The target is a MarR family DNA-binding transcriptional regulator from Conexibacter.

Target sequence: MSDDRDAALDALKDQLSELLAAQRRLRGRDAGQRGGALSFPQYRLVRELARAGSEGMPATQLAAAAELAPPTVTQMLDQLAQWGYVERTRSERDRRVVTNRLTDKGRERLAEKDAQHAEKWRAAFADLDRDALSAGVAVLERLGRLYDDL

Starting binder: PSKEEIMEMLMKMVKELAKIVDGDPKSKEAAQAYKELIEIQDYAKKNLQGVDLYENLIGDIKDLLFVYLIHNN

Predicted structure:
Amino acid sequence: MSDDRDAALDALKDQLSELLAAQRRLRGRDAGQRGGALSFPQYRLVRELARAGSEGMPATQLAAAAELAPPTVTQMLDQLAQWGYVERTRSERDRRVVTNRLTDKGRERLAEKDAQHAEKWRAAFADLDRDALSAGVAVLERLGRLYDDL
Amino acid sequence: PSKEEIMEMLMKMVKELAKIVDGDPKSKEAAQAYKELIEIQDYAKKNLQGVDLYENLIGDIKDLLFVYLIHNN
């Protein structure tokens, strides 16, 4: 019985290693994208801007919301502006404050990415029942705590 | 060299270290790779924030450090 549990734990470690390798491959593919394709960090940033609405958000607030280094957010905003997804305006209250907001093109790109994610998510788990998904949730919760403790 | 050139070099190094850690995370070679990954992470956090692909480099390193630790604890 302990041998069976130890084997299952080892299989979990191996599968997690494979998942993380898959994540690295995905990041590599995202890094090769040009011409307006959103990387996952850029997608998260665009989603924060969509939540902010027409008022937009300054880069410092975006960095905090996205949990990214401020220089990284500045670089991402420059790229998104070059692609026409983000525009910058000066605040009427304080012209030293620059706010970032989505353009119509940016909102359309976000909606396209959201639809792709929703479809792929649903398809990926379509053959798993509730008990399997619940077991997966429990495992992921424990892994999240382990990751946070490192 | 420019920060961009250093970033490219570090990305290549991490790719090679990933082969070692993913191949046999319990090996002594993986233990050495783990130490090198920490050094690369420290250098990048100090010197390369805001350079293109910084978050990719950091993410790859974090994943590899975690792979090493779960196989060696």

Every structure and outcome here is a computer prediction, and no binding has been measured.

Q: The first mutant swaps Glu36 to Asp, Gly50 to Gln and Phe66 to Leu. Glu36 has no steady contact, loop residue Gly50 grazes the target, and Phe66, in helix 3, packs against the target's Leu16, Leu20, Leu146, Tyr147 and Leu150. Do these swaps render the binder less effective?

A: No, it is predicted to be more effective, and becomes the baseline. Leu66 keeps only the target's Leu20 and Tyr147, Gln50's backbone hydrogen-bonds to the target's Gln75, and Asp36 stays uninvolved. The new bond may help, but no swap can be credited alone.

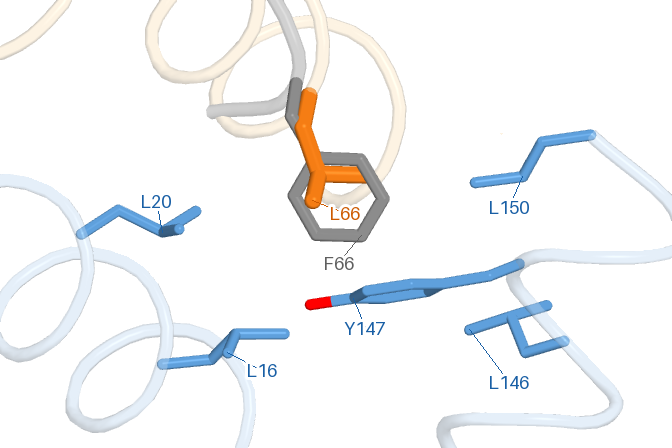
Phe66 to Leu, with the old side chain gray, the new one orange, and the target's Leu16, Leu20, Leu146, Tyr147 and Leu150 blue. These views use one predicted model apiece and draw its polar contacts as dashes; the description keeps to bonds found in a majority of the models.

Q: In helix 3, Glu55 contacts the target's Leu68, Ala69 and Thr72, Leu64 its Arg24, and Leu66 its Leu20 and Tyr147. Do Glu55 to Lys, Leu64 to Gln and Leu66 to Val make the binder bind better?

A: No, predicted binding is far worse, with no reliable pose. Reversing a charge while weakening two hydrophobic contacts may be too much.

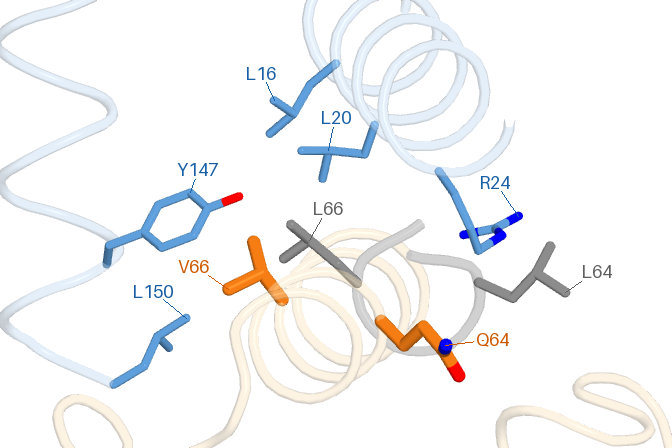
Leu66 to Val and Leu64 to Gln, near the target's Leu20, Arg24 and Tyr147.

Q: What's the verdict on Gln50 to Phe, Val51 to Tyr and Val67 to Leu? Loop residues Gln50 and Val51 respectively bond to and brush the target's Gln75, while Val67, in helix 3, rests on its Ser17 and Leu20.

A: Unfavourable, with much weaker predicted binding. Neither aromatic finds a steady partner. Leu67 keeps valine's contacts, but Leu66 loses the target's Leu20, perhaps because its larger neighbour shifts the helix.

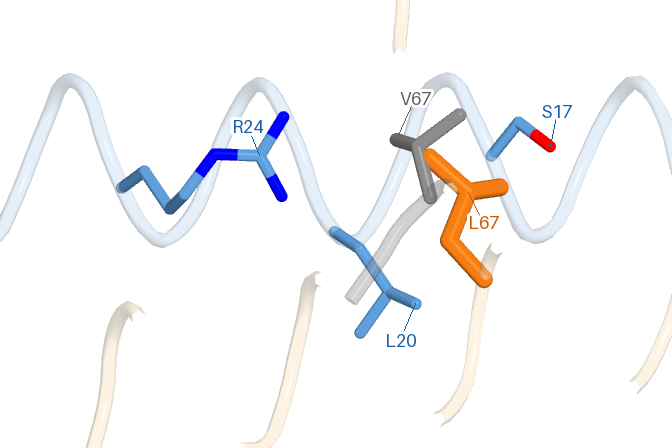
Val67 to Leu beside the target's Ser17, Leu20 and Arg24.

Q: Asp22, in helix 1, forms a salt bridge with the target's Arg24. Asp60, in helix 3, forms one with its Arg27, and Glu55 sits against its Leu68 and Thr72. Would a mutant with Asp22 to Asn, Glu55 to Asp and Asp60 to Arg be preferred over the baseline?

A: No, the baseline is predicted to bind far better, and the mutant cannot be placed confidently. Both bridging acids are gone, and Arg60 probably repels the target's arginines.

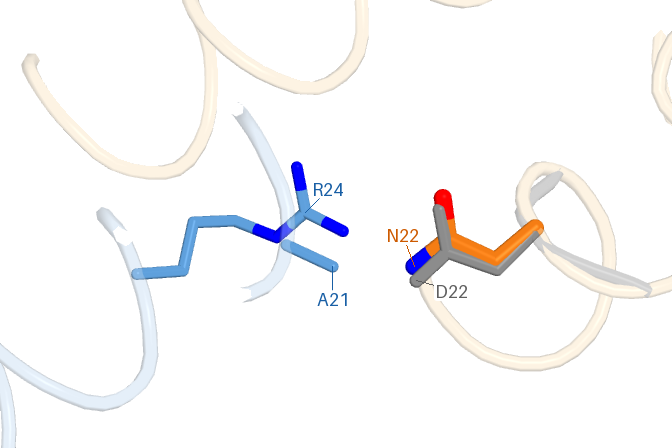
Asp22 to Asn, laid onto the baseline's pose, by the target's Ala21 and Arg24.

Q: With Leu66 to Ile, Val67 to Leu and His71 to Ile, would the binder lose grip? Leu66 and Val67 both touch the target's Leu20, and His71, late in helix 3, lies against its Lys13 and hydrogen-bonds to its Ser17.

A: Yes, its modelled grip loosens. Ile66 and Leu67 both miss the target's Leu20, and Ile71 keeps Lys13 but cannot make histidine's hydrogen bond. Either loss could contribute.

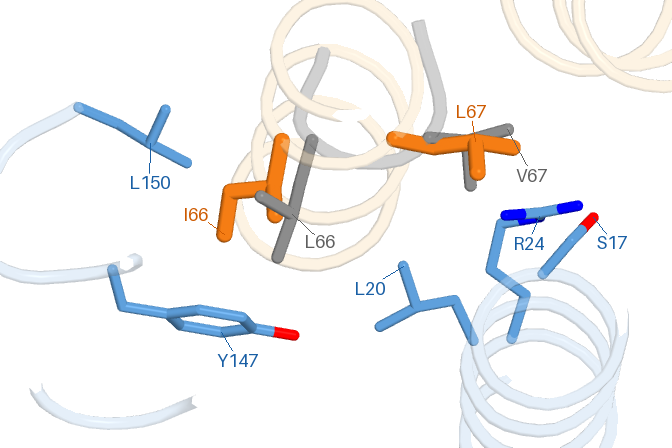
Leu66 to Ile and Val67 to Leu, near the target's Ser17, Leu20 and Tyr147.

Q: Asp60 and Asp63, a turn apart in helix 3, both lean on the target's Arg24 and form salt bridges with its Arg27. Do Asp60 to Ala and Asp63 to Met leave binding intact?

A: No, predicted binding is severely impaired, and no dependable pose emerges. Nonpolar side chains likely leave the arginines without charge partners on this helix.

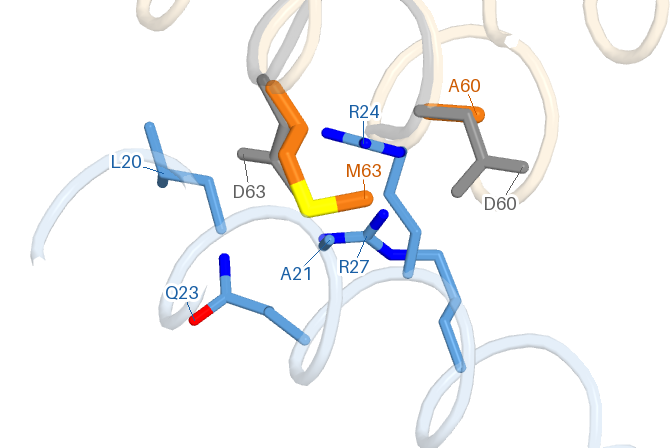
Asp60 to Ala and Asp63 to Met, laid onto the baseline's pose, by the target's Arg24 and Arg27.

Q: Do Asp22 to Trp, Gln49 to Asn and Val67 to Tyr render the binder less effective? Asp22 pairs with the target's Arg24, loop residue Gln49 skims its Ala69, Pro71 and Thr72, and Val67 touches its Ser17 and Leu20.

A: Yes, far less effective in the prediction. Trp22 covers the target's Leu20, Ala21 and Arg24 without a salt bridge, Tyr67 keeps only Leu20, and Asn49 loses contact. The binder shifts toward the target's C-terminus, possibly to accommodate the rings.

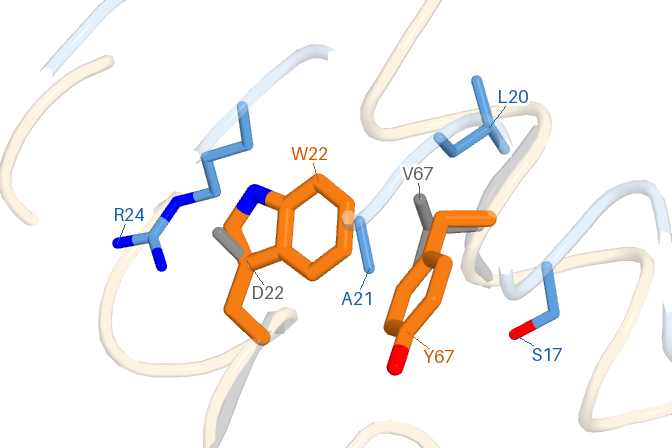
Asp22 to Trp and Val67 to Tyr, with the old binder laid onto the new pose, near the target's Leu20 and Arg24.

Q: Gln49 lightly touches the target around Pro71, Leu64 packs against its Arg24, and Ile70, in helix 3, meets its Leu16. Do Gln49 to Met, Leu64 to Gln and Ile70 to Val improve binding?

A: No, it is predicted to be far worse, with no trustworthy pose. Polar Gln64 and shorter Val70 may weaken the helix's hydrophobic face.

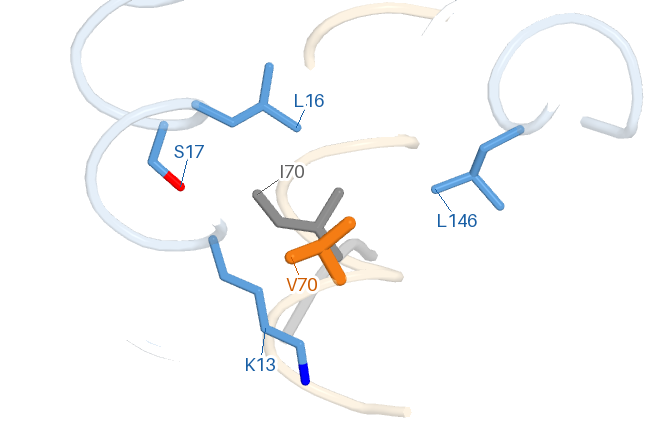
Ile70 to Val beside the target's Lys13, Leu16 and Leu146.

Q: What's the verdict on Asp22 to His and Gly59 to Gln? Asp22 bridges to the target's Arg24, and Gly59, in helix 3, hydrogen-bonds through its backbone to the target's Arg27.

A: Strongly unfavourable for predicted binding. His22 hydrogen-bonds to the target's Arg24 but lacks the negative charge. Gln59 presses against the target's Arg27, whose backbone loses a bond to the binder's Asn56, which suggests crowding.

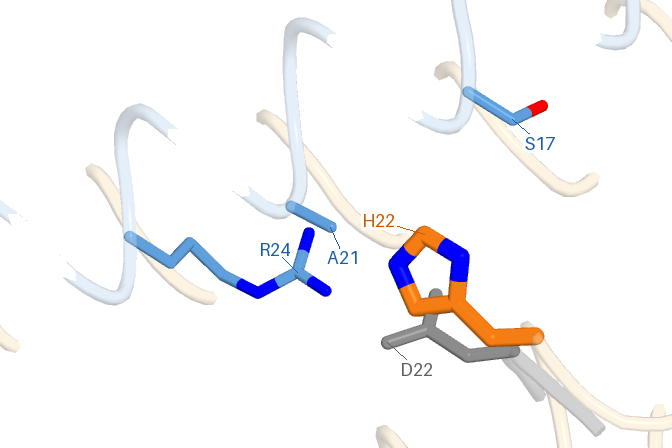
Asp22 to His near the target's Ser17, Ala21 and Arg24.

Q: Tyr54, in helix 3, rests on the target's Ala69, and Leu66 on its Leu20 and Tyr147. Would Tyr54 to Phe with Leu66 to Gly be preferred over the baseline?

A: No, the baseline is expected to bind far better, and the mutant's placement is uncertain. Glycine removes a hydrophobic contact and tends to destabilize helices, making it a likelier cause than the missing hydroxyl.

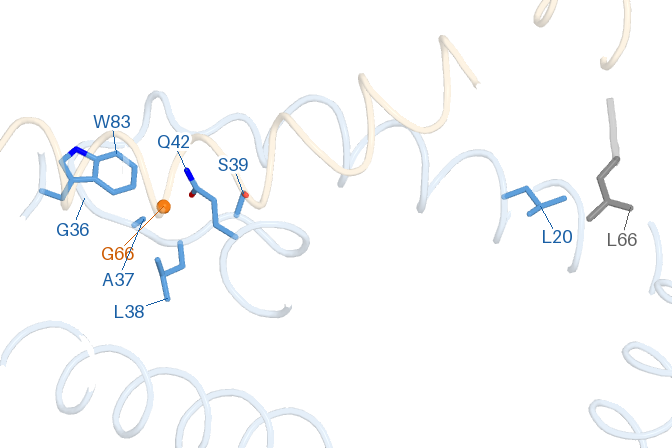
Leu66 to Gly, laid onto the baseline's pose, with target residues including Leu20, Leu38 and Trp83.

Q: With Leu17 to Lys, Gln41 to Glu and Asp52 to Pro, would the binder lose grip? Leu17 in helix 1 and Gln41 in helix 2 have no steady target contact, and loop residue Asp52 just brushes the target's Gln75.

A: No, its predicted grip tightens, and this mutant is the new baseline. Pro52 packs against the target's Gln75, while the binder's Gln49 settles onto the target's Pro71 and gains backbone hydrogen bonds with Thr72. Proline may stiffen the loop usefully, though Lys17 and Glu41, still without contacts, could also contribute.

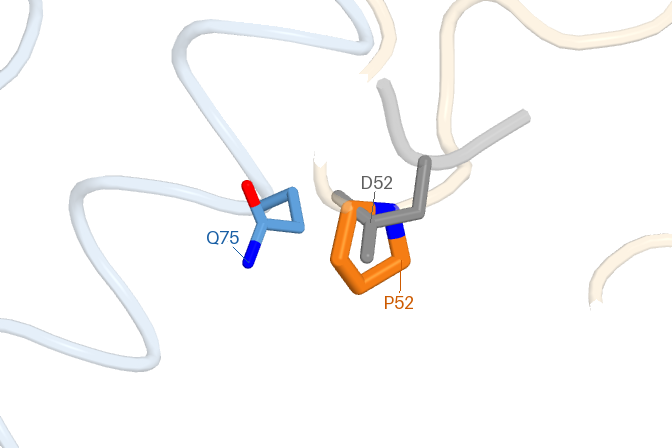
Asp52 to Pro beside the target's Gln75.

Q: Loop residue Leu53 packs against the target's Ala31, Leu66 against its Leu20 and Tyr147, and His71 bonds to its Ser17. Do Leu53 to Thr, Leu66 to Phe and His71 to Tyr leave binding intact?

A: No, they impair predicted binding. Phe66 regains its broad hydrophobic contact and Tyr71 bonds to the target's Asp14 instead, but Thr53 scarcely reaches Ala31. The binder's Pro52 and Asn56 also lose contacts, so gains at the helix's far end may cost the loop its fit.

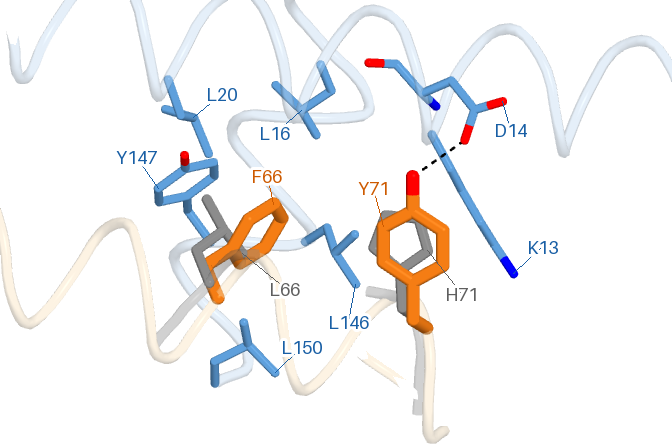
Leu66 to Phe and His71 to Tyr, with target residues including Asp14, Leu20 and Tyr147.

Q: Do Gln50 to Glu, Leu64 to Met and Ile70 to Phe render the binder less effective? The old residues touch the target's Pro71, Arg24 and Leu16, respectively.

A: Yes, less effective as modelled. All three contacts survive, and Phe70 adds the target's Lys13, Leu146 and Tyr147. The binder's Asn56 stops packing against the target's Arg27, but the contacts offer no clear explanation.

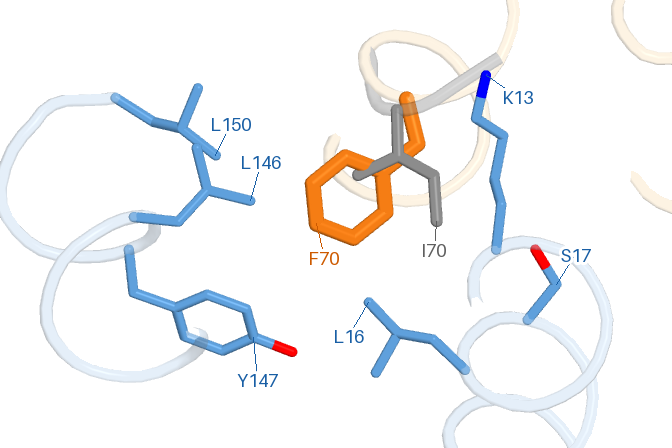
Ile70 to Phe among the target's Lys13, Leu16, Leu146 and Tyr147.

Q: Gln49 now holds the target's Ala69, Pro71 and Thr72, Leu66 its Leu20 and Tyr147, and His71 its Lys13 and Ser17. Do Gln49 to Asp, Leu66 to Phe and His71 to Tyr make the binder bind better?

A: No, predicted binding is far worse. Phe66 and Tyr71 make the same contacts as in their earlier pairing, but Asp49 only grazes the target's Ala69. Losing the loop's bonds to the target's Thr72 may explain the steeper drop.

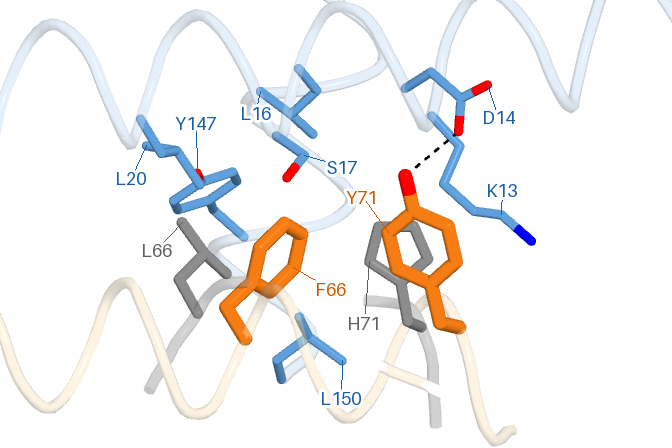
Leu66 to Phe and His71 to Tyr, near the target's Lys13, Asp14, Leu20 and Tyr147.

Q: What's the verdict on Asp22 to Tyr and Pro52 to Phe? Asp22 pairs with the target's Arg24, and Pro52 lies against its Gln75.

A: Unfavourable, with far weaker computed binding. Tyr22 trades the salt bridge for contact with the target's Ser17 and Ala21. Phe52 keeps the target's Gln75, but the binder's Gln49 loses part of its hold, consistent with proline shaping the loop.

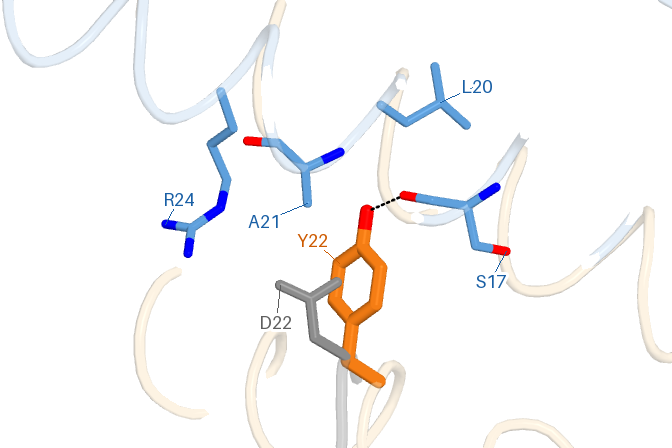
Asp22 to Tyr near the target's Ser17, Ala21 and Arg24.

Q: Asp60 and Asp63 bridge to the target's Arg27, and Leu66 touches its Leu20 and Tyr147. Would Asp60 to Tyr, Asp63 to Lys and Leu66 to Phe be preferred over the baseline?

A: No, the prediction favours the baseline by far and finds no convincing pose for the mutant. Again both acids are gone, and lysine probably adds repulsion.

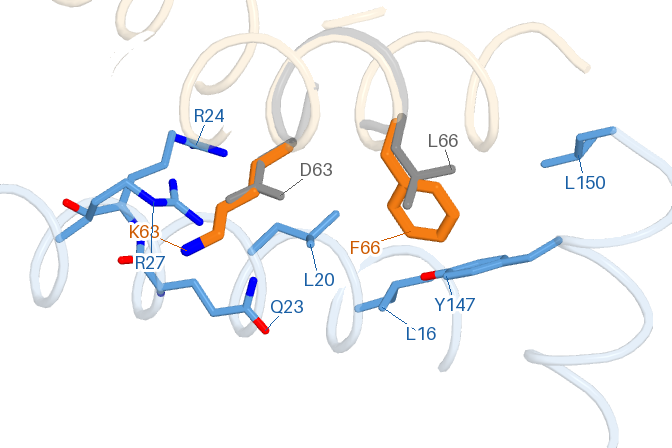
Asp63 to Lys and Leu66 to Phe, laid onto the baseline's pose, by the target's Leu20, Arg24 and Arg27.

Q: With Gln49 to Thr and Leu64 to Tyr, would the binder lose grip? Gln49 bonds to the target's Thr72, and Leu64 packs against its Arg24.

A: Yes, its predicted grip loosens greatly. Thr49 keeps only faint contact with the target's Pro71. Tyr64 hydrogen-bonds to the target's Arg24, but the binder's Asp22 loses its salt bridge there, perhaps displaced by the ring.

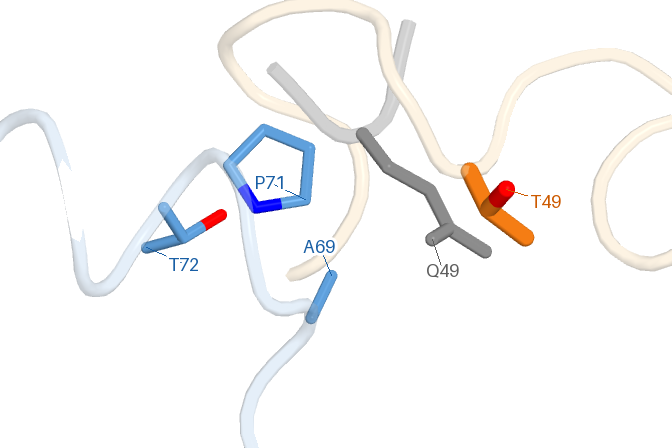
Gln49 to Thr beside the target's Ala69, Pro71 and Thr72.

Q: Leu53 touches the target's Ala31, Ile70 its Leu16, and the terminal Asn73 grazes its Leu150. Do Leu53 to Phe, Ile70 to Phe and Asn73 to Ile leave binding intact?

A: No, modelled binding is impaired. These contacts persist and Phe70 adds the target's Tyr147, yet the binder's Gln49 lets go of the target's Pro71 and Thr72. The added bulk may unseat the loop.

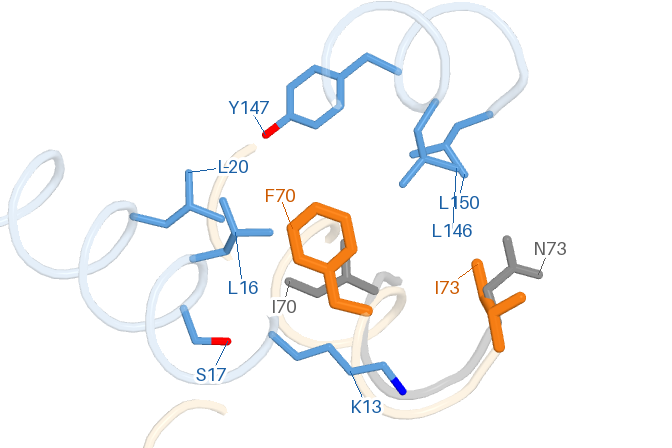
Ile70 to Phe and Asn73 to Ile, near the target's Leu16, Tyr147 and Leu150.

Q: Do Lys45 to Glu in helix 2 and Leu65 to Lys in helix 3 render the binder less effective? Neither old residue steadily touches the target.

A: No, it is predicted to be more effective, and both swaps are kept. Neither new residue makes steady contact either, so the interface does not explain the gain.

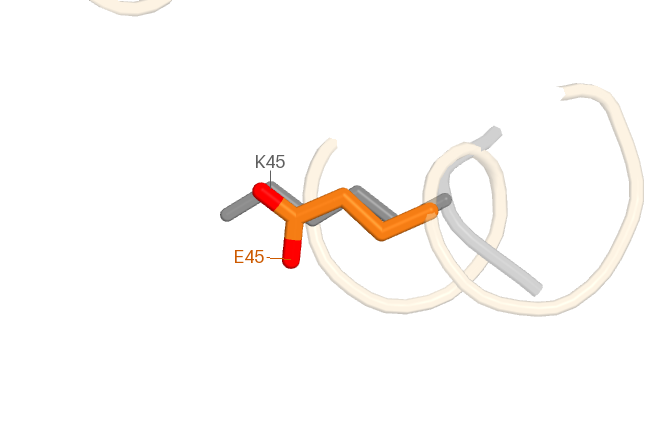
Lys45 to Glu, with no target residue close enough to draw.

This last mutant is the best overall, with a confidently modelled interface and far better predicted binding than the start. It carries Leu17 to Lys, Glu36 to Asp, Gln41 to Glu, Lys45 to Glu, Gly50 to Gln, Asp52 to Pro, Leu65 to Lys and Phe66 to Leu.

Final binder: PSKEEIMEMLMKMVKEKAKIVDGDPKSKEAAQAYKDLIEIEDYAEKNLQQVPLYENLIGDIKDLKLVYLIHNN

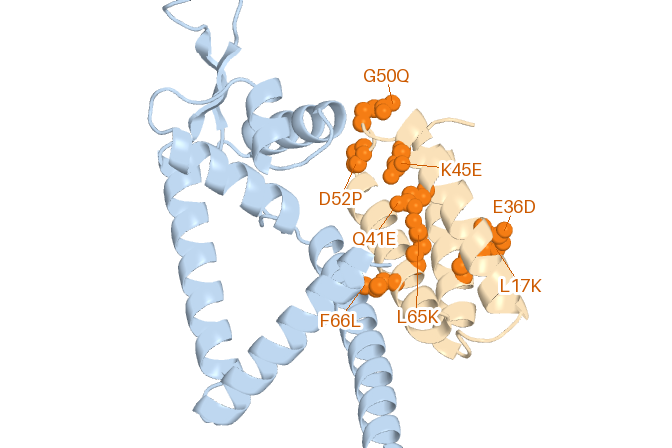
The final complex, with the target pale blue, the binder pale orange and the changed side chains as orange spheres.

Although no swap is tested alone, the predictions favour acids facing the target's arginines: Asp22 for Arg24, and Asp60 and Asp63 for Arg27, with a compact Gly59 alongside. Along helix 3 they favour modest aliphatic side chains: Leu64 against the target's Arg24, Leu66 and Val67 around its Leu20, and Ile70 on its Leu16, followed by polar His71 for its Ser17. In the loop, they favour Gln49 against the target's Pro71 and Thr72, Pro52 on its Gln75, and Leu53 on its Ala31.

The predictions argue against neutralizing or reversing those acids, disturbing the loop, or adding aromatic bulk merely to touch more of the target. Positions without direct contact remain worth varying, since charged swaps there appear in mutants predicted to bind better.